Antibody Fv edits against a DUF2750 domain-containing protein

The target was a DUF2750 domain-containing protein: MDFTSVTHLHPLPKEFLLKISILKFLMYTGSLWGLYYNGWAMTSDHQDHIFPFWLTSFQAKKYAKKYWPNYTPRRITHENFQLALLPTLSRLNVLPTLYHTTQKFKLSCHQMTYLFFNQPKMV

Starting Fv, numbered sequentially along each chain: VH: QVQLVQSGAEVKKPGASVKVSCKAFGYNFLIFPIHWVRQAPGQGLEWVGWIRGPDGDTRYAQKFQGRVTMTRDTSISTAYMELSRLRSDDTAVYYCARTTPNQILALDSWGQGTMVTVSS VL: DIQMTQSPSSVSASVGDRVTIACQASQYINYALNWYQQRPGKAPQLLIYAADTLQSGVPSRFSGSGSGTDFTLTINSLQPEDFATYYCQQFYSLSRTFGGGTKLEIK

The predicted pose of the binder on its target:
Amino acid sequence: MDFTSVTHLHPLPKEFLLKISILKFLMYTGSLWGLYYNGWAMTSDHQDHIFPFWLTSFQAKKYAKKYWPNYTPRRITHENFQLALLPTLSRLNVLPTLYHTTQKFKLSCHQMTYLFFNQPKMV
Amino acid sequence: QVQLVQSGAEVKKPGASVKVSCKAFGYNFLIFPIHWVRQAPGQGLEWVGWIRGPDGDTRYAQKFQGRVTMTRDTSISTAYMELSRLRSDDTAVYYCARTTPNQILALDSWGQGTMVTVSS
Amino acid sequence: DIQMTQSPSSVSASVGDRVTIACQASQYINYALNWYQQRPGKAPQLLIYAADTLQSGVPSRFSGSGSGTDFTLTINSLQPEDFATYYCQQFYSLSRTFGGGTKLEIK
Repeated sequence: MDFTSVTHLHPLPKEFLLKISILKFLMYTGSLWGLYYNGWAMTSDHQDHIFPFWLTSFQAKKYAKKYWPNYTPRRITHENFQLALLPTLSRLNVLPTLYHTTQKFKLSCHQMTYLFFNQPKMV
Repeated sequence: QVQLVQSGAEVKKPGASVKVSCKAFGYNFLIFPIHWVRQAPGQGLEWVGWIRGPDGDTRYAQKFQGRVTMTRDTSISTAYMELSRLRSDDTAVYYCARTTPNQILALDSWGQGTMVTVSS
Repeated sequence: DIQMTQSPSSVSASVGDRVTIACQASQYINYALNWYQQRPGKAPQLLIYAADTLQSGVPSRFSGSGSGTDFTLTINSLQPEDFATYYCQQFYSLSRTFGGGTKLEIK
């Protein structure tokens, strides 16, 4: 299986690539957060169905206070994100989308897996 | 409880426009998009489009592009659908509906419907 | 737009029967399909979402199956209150499309 052909399914935004090392570090050392109220928050924009997630509970809570009242941050372990959430989002054609500061980085479920979860052991 | 209450029945002539309202109760109107779905007498359901509360962003079915305009007034939790250049085949019940976040983008709450009759 | 084709357009059955309703998408939609029930004179109600997950409060005699392009709604042990029209609806794209509906008539 050619891993390079798989990474071309959804173009990565330039702003994301410039930040990739910092984002990998924050994801490795921290937790991932969604918004929850009797189910996970999802939405749509002009292009895609979106599952929003954050790198800190503070950023998630700040967003929820402004746009998603009654929602609270809920932690998603890396294992649950990779093994439960991403397959579900893929089946439903929903993009995991990192909300970081004022930017929103859409990633296919495949890009998330390739970039953050199924990499070879680090040296 | 979540409730969507629509404006009353309308009778219009061909070439006119109609504006149907949908007032939301029991939830934060800004969070969930409002969809509009119509049903001609004795016929099936037909999706017209949706509007997002916070930014007023819209998407319309191709068939209605150029004739439909969806707006909202967030201060009164009300969505509107306006259909212009009405024809007799626009006669239908028009429903508004919304999703919840614990549903996979499904329409789980529906208004009572607004009958729009287009006749000369 | 993704076209949704339902069959049959109508079916007559007796209380206690098992009924199946088919829905076919014009392209691959994975599991992104919902089923609605509409009783005469009423607004539609969500029955099943994501192809096979029952909405809260829906009787277990209803089930959904399928993925990709071919989907089935099954009603086991038909009850008098199941007299209604059933619609499938895709949400794979941002544009939603409904099937033409299947009217279930009780003999």

All structures and effects on binding described here came from computational prediction, not from laboratory measurement.

Trial 1. The edits were heavy arginine 52 to valine, heavy proline 101 to threonine, light asparagine 30 to tyrosine and light tyrosine 92 to alanine. The original residues contacted the target's Ser44 backbone, Tyr71, Arg91 and Asn93, respectively. The set was predicted to be strongly deleterious. No reliable binding geometry emerged, and no single edit could be blamed.

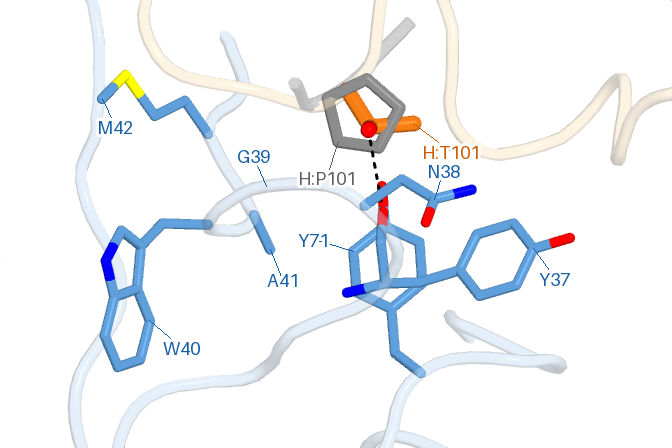
Heavy proline 101 (gray) to threonine (orange), with target residues including Tyr37 and Tyr71 in blue. Only one of the repeated predictions is pictured each time, with dashes for its possible hydrogen bonds; the text follows the consensus of the predictions, so the two can differ.

Trial 2. Heavy arginine 52 to methionine replaced a hydrogen-bond donor to target Ser44, and heavy leucine 105 to proline replaced a residue resting against target His49. Together they were predicted to be deleterious. The complex could not be placed confidently, although methionine's inability to donate that bond may have contributed.

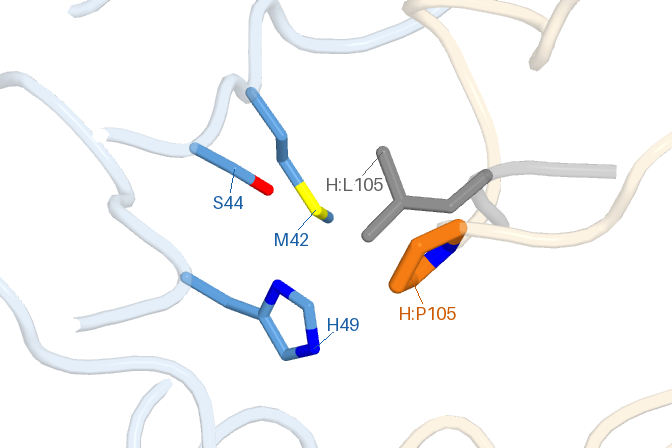
Heavy leucine 105 to proline, with target Met42, Ser44 and His49.

Trial 3. Heavy arginine 52 to lysine and heavy proline 101 to glycine altered the partners of target Ser44 and Tyr71. The pair was predicted to be beneficial and became the baseline. Lysine kept the Ser44 backbone bond, while glycine only grazed the target. Heavy Ile104 gained target Thr43 and His49, although heavy Leu105 lost His49 and heavy Asn102 lost its bond to target Asn38. Glycine may have let CDR-H3 resettle, but neither edit was tested alone.

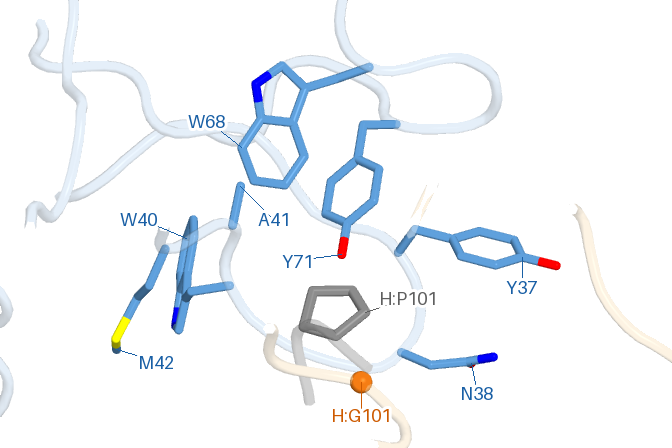
Heavy proline 101 to glycine, with target Tyr37, Trp40 and Tyr71.

Trial 4. The light chain received tyrosine 28 to valine, phenylalanine 91 to glutamine, tyrosine 92 to asparagine and leucine 94 to histidine. Light Tyr28 had touched target Met1 and Asp2; the others covered target His46 through His49, Leu92 and Asn93. The predicted effect was strongly deleterious. No dependable pose remained, perhaps because so much aromatic and nonpolar packing was removed together.

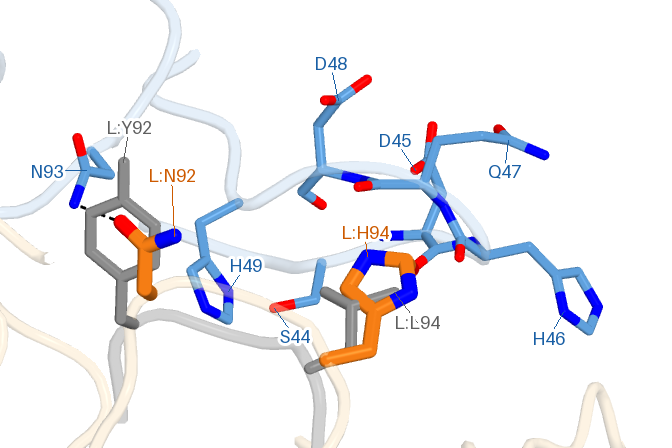
Light leucine 94 to histidine and light tyrosine 92 to asparagine, with target His46, His49 and Asn93.

Trial 5. Heavy asparagine 102 to phenylalanine enlarged a residue that only brushed target Trp40 and Met42. This was predicted to be deleterious. Phenylalanine packed against both and formed a backbone bond with Trp40, but light Asn30 and light Ser93 lost bonds to target Ser90 and His49. The ring may have gained local contact at the expense of the wider fit.

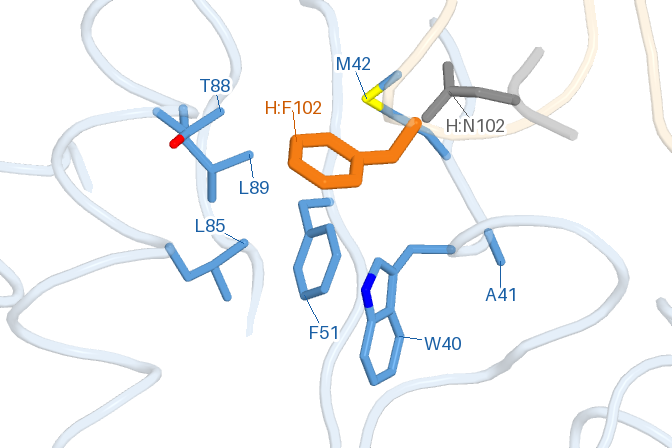
Heavy asparagine 102 to phenylalanine, with target Trp40 and Met42.

Trial 6. Heavy isoleucine 31 to leucine, heavy aspartate 57 to threonine and heavy asparagine 102 to aspartate accompanied light tyrosine 28 to proline. The isoleucine had lain against target Pro69 through Tyr71, and the tyrosine against target Met1 and Asp2; the other two made marginal contact. The combination was predicted to be strongly deleterious. Without a trustworthy pose, the cause remained unresolved.

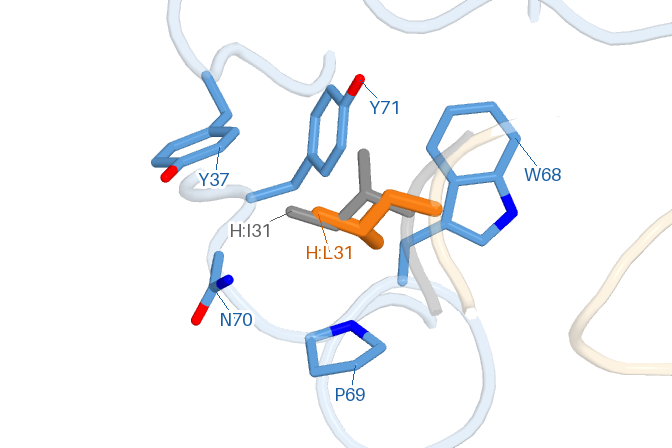
Heavy isoleucine 31 to leucine, with target Pro69, Asn70 and Tyr71.

Trial 7. Heavy phenylalanine 32 to valine and light isoleucine 29 to valine shortened residues that scarcely reached target Tyr71 and Arg91, respectively. The prediction was roughly neutral, and the baseline was retained. Heavy Val32 made no persistent contact and light Val29 stayed peripheral, suggesting that neither position contributed much in this pose.

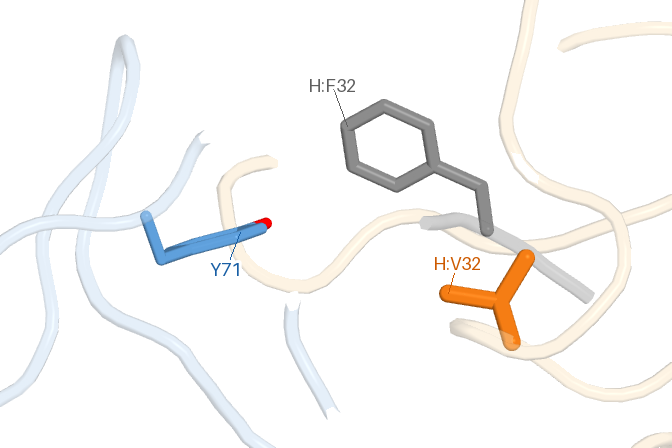
Heavy phenylalanine 32 to valine, with target Tyr71.

Trial 8. Heavy isoleucine 31 to threonine changed the residue lying against target Pro69, Asn70 and Tyr71. Predicted to be strongly beneficial, it entered the baseline. Threonine packed against target Trp68, Asn70 and Tyr71 and hydrogen-bonded to Asn70's side chain and backbone. Nearby, heavy Phe32 settled against target Tyr37 and Tyr71. The hydroxyl probably gave Asn70 a polar partner while the branched shape preserved packing.

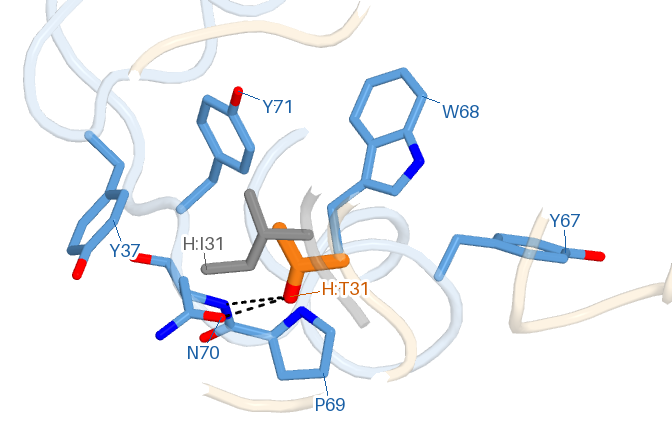
Heavy isoleucine 31 to threonine, with target Trp68 through Tyr71.

Trial 9. Heavy isoleucine 104 to proline replaced a side chain touching target Met42, Thr43 and His49. On its own, it was predicted to be strongly deleterious. Proline kept Met42 and reached target Leu92 but gave up Thr43 and His49, while heavy Asn28 and heavy Thr31 lost bonds to target Asn70. The lost packing may have shifted the whole pose.

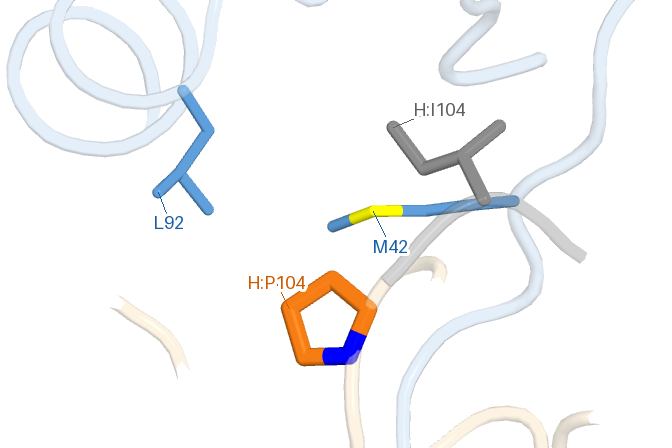
Heavy isoleucine 104 to proline, with the old binder overlaid on the new pose beside target Met42 and Leu92.

Trial 10. Heavy tyrosine 27 to asparagine, heavy tryptophan 50 to histidine and heavy proline 54 to tyrosine joined light asparagine 30 to glutamate. The first two positions had skimmed target Asn70 and Ser44, the proline met target Tyr67, and light Asn30 engaged target Ser90 and Arg91. A strongly deleterious effect was predicted. The pose was too uncertain to explain it, though a charged glutamate side chain could not donate a bond to the Ser90 backbone.

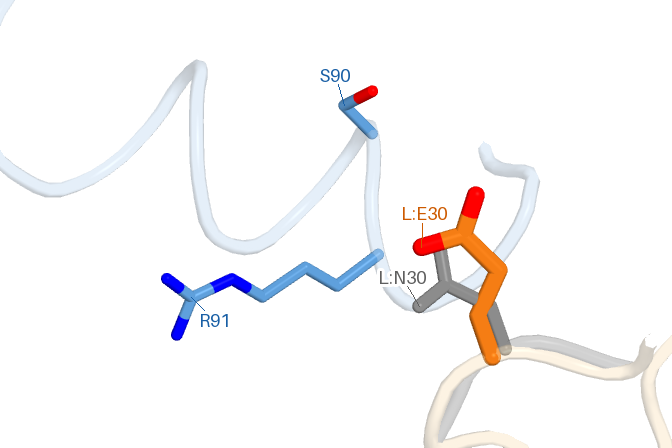
Light asparagine 30 to glutamate, with target Ser90 and Arg91.

Trial 11. Heavy asparagine 102 to leucine, heavy isoleucine 104 to proline and heavy leucine 105 to phenylalanine came with light arginine 96 to tyrosine. The asparagine had touched target Ala41 and Met42, and the isoleucine target Met42, Thr43 and His49; the others made little contact. The set was predicted to be beneficial and became the baseline. Heavy Leu102 formed a backbone bond with target Asn38, heavy Pro104 kept Met42, and light Tyr96 remained marginal. Heavy Phe105 spanned target Met42, Thr43, His49 and Val94, possibly restoring what proline had surrendered in trial 9, although its contribution was not isolated.

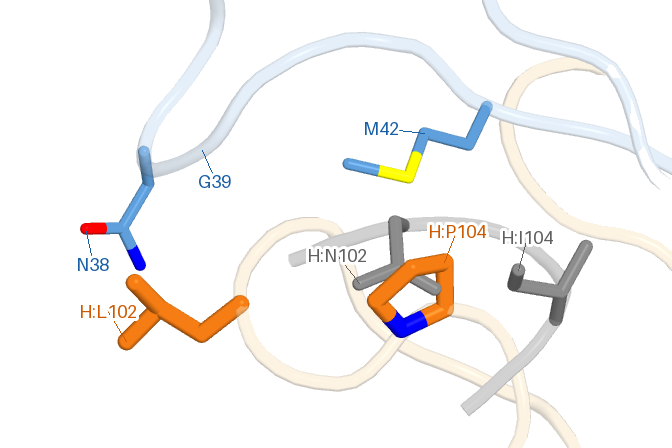
Heavy asparagine 102 to leucine and heavy isoleucine 104 to proline, with the old binder overlaid on the new pose beside target Asn38, Gly39 and Met42.

Trial 12. Heavy threonine 58 to asparagine altered a residue whose backbone bonded to target His46. The edit was predicted to be deleterious. Asparagine held no stable contact, and heavy Thr31 lost its hold on target Pro69 and Tyr71. Threonine's branched side chain may have helped position the backbone.

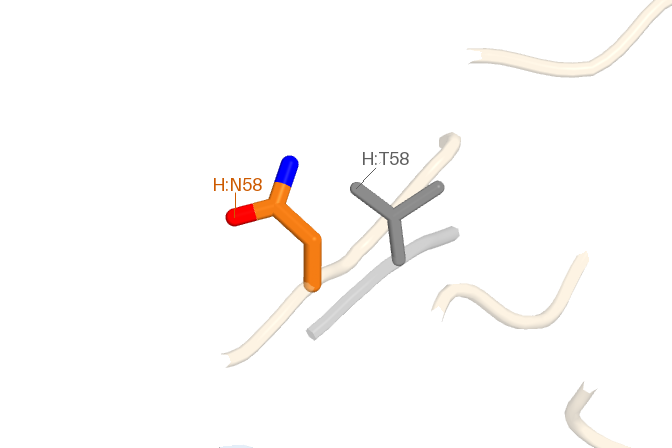
Close-up of heavy threonine 58 to asparagine.

Trial 13. Heavy phenylalanine 105 to glutamate replaced the ring spanning target Met42, Thr43, His49 and Val94, while light asparagine 30 to glycine removed the side chain at target Ser90 and Arg91. This pairing was predicted to be strongly deleterious. No credible pose resulted; placing a charge against a partly nonpolar patch was one plausible cause.

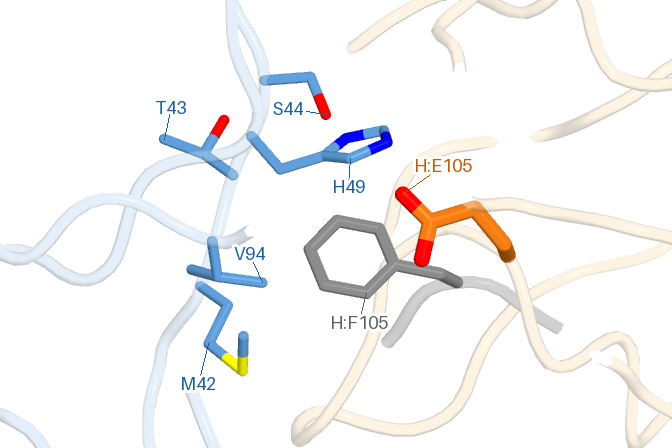
Heavy phenylalanine 105 to glutamate, with target Met42, Thr43, His49 and Val94.

Trial 14. The edits were heavy leucine 30 to threonine, heavy phenylalanine 32 to proline, heavy proline 54 to leucine and light leucine 94 to lysine. Their respective target partners had been Pro69, the Tyr37 and Tyr71 pair, Tyr67, and His46 through His49. The result was predicted to be strongly deleterious. Heavy Thr30 and heavy Leu54 kept their partners, but heavy Pro32 disengaged and light Lys94 lost target Asp48 and His49, suggesting that lost packing contributed.

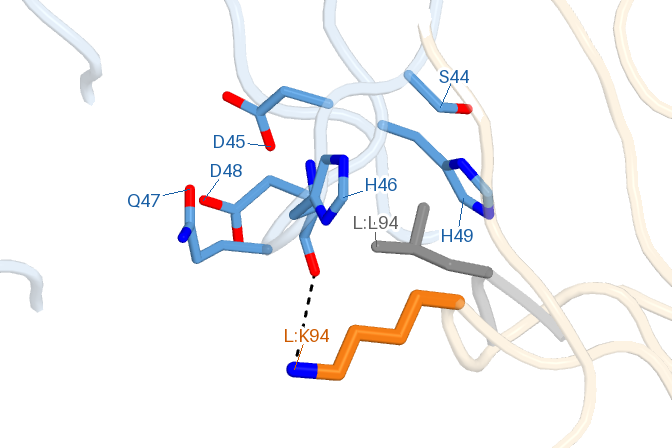
Light leucine 94 to lysine, with target Ser44 through His49.

The best design carried the edits of trials 3, 8 and 11 and was predicted to improve greatly on the start: VH: QVQLVQSGAEVKKPGASVKVSCKAFGYNFLTFPIHWVRQAPGQGLEWVGWIKGPDGDTRYAQKFQGRVTMTRDTSISTAYMELSRLRSDDTAVYYCARTTGLQPFALDSWGQGTMVTVSS VL: DIQMTQSPSSVSASVGDRVTIACQASQYINYALNWYQQRPGKAPQLLIYAADTLQSGVPSRFSGSGSGTDFTLTINSLQPEDFATYYCQQFYSLSYTFGGGTKLEIK

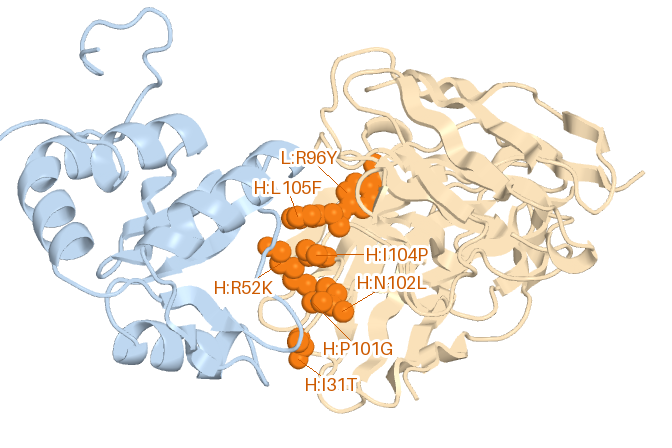
The final complex, with the target pale blue, the binder pale orange and side chains differing from the start as orange spheres.

The predictions favored a small hydroxyl-bearing residue at heavy 31, facing target Asn70, the only gain traced to a single edit. In combination, they favored lysine at heavy 52 as a donor to target Thr43 and Ser44, and a CDR-H3 with heavy Gly101, Leu102, Pro104 and an aromatic Phe105 over target Met42 and His49. The preferred interface also retained heavy Phe32 against target Tyr37 and Tyr71, polar heavy residues 57 to 59 at target His46, and light Asn30, Tyr31 and Asp52 around target Arg91. Bulky light Phe91, Tyr92 and Leu94 covered target Leu92, Asn93 and His46 through His49. The predictions disfavored phenylalanine at heavy 102, asparagine at heavy 58, proline at heavy 104 without its accompanying edits, and combinations that put polar or charged side chains at heavy 105, light 91 or light 94.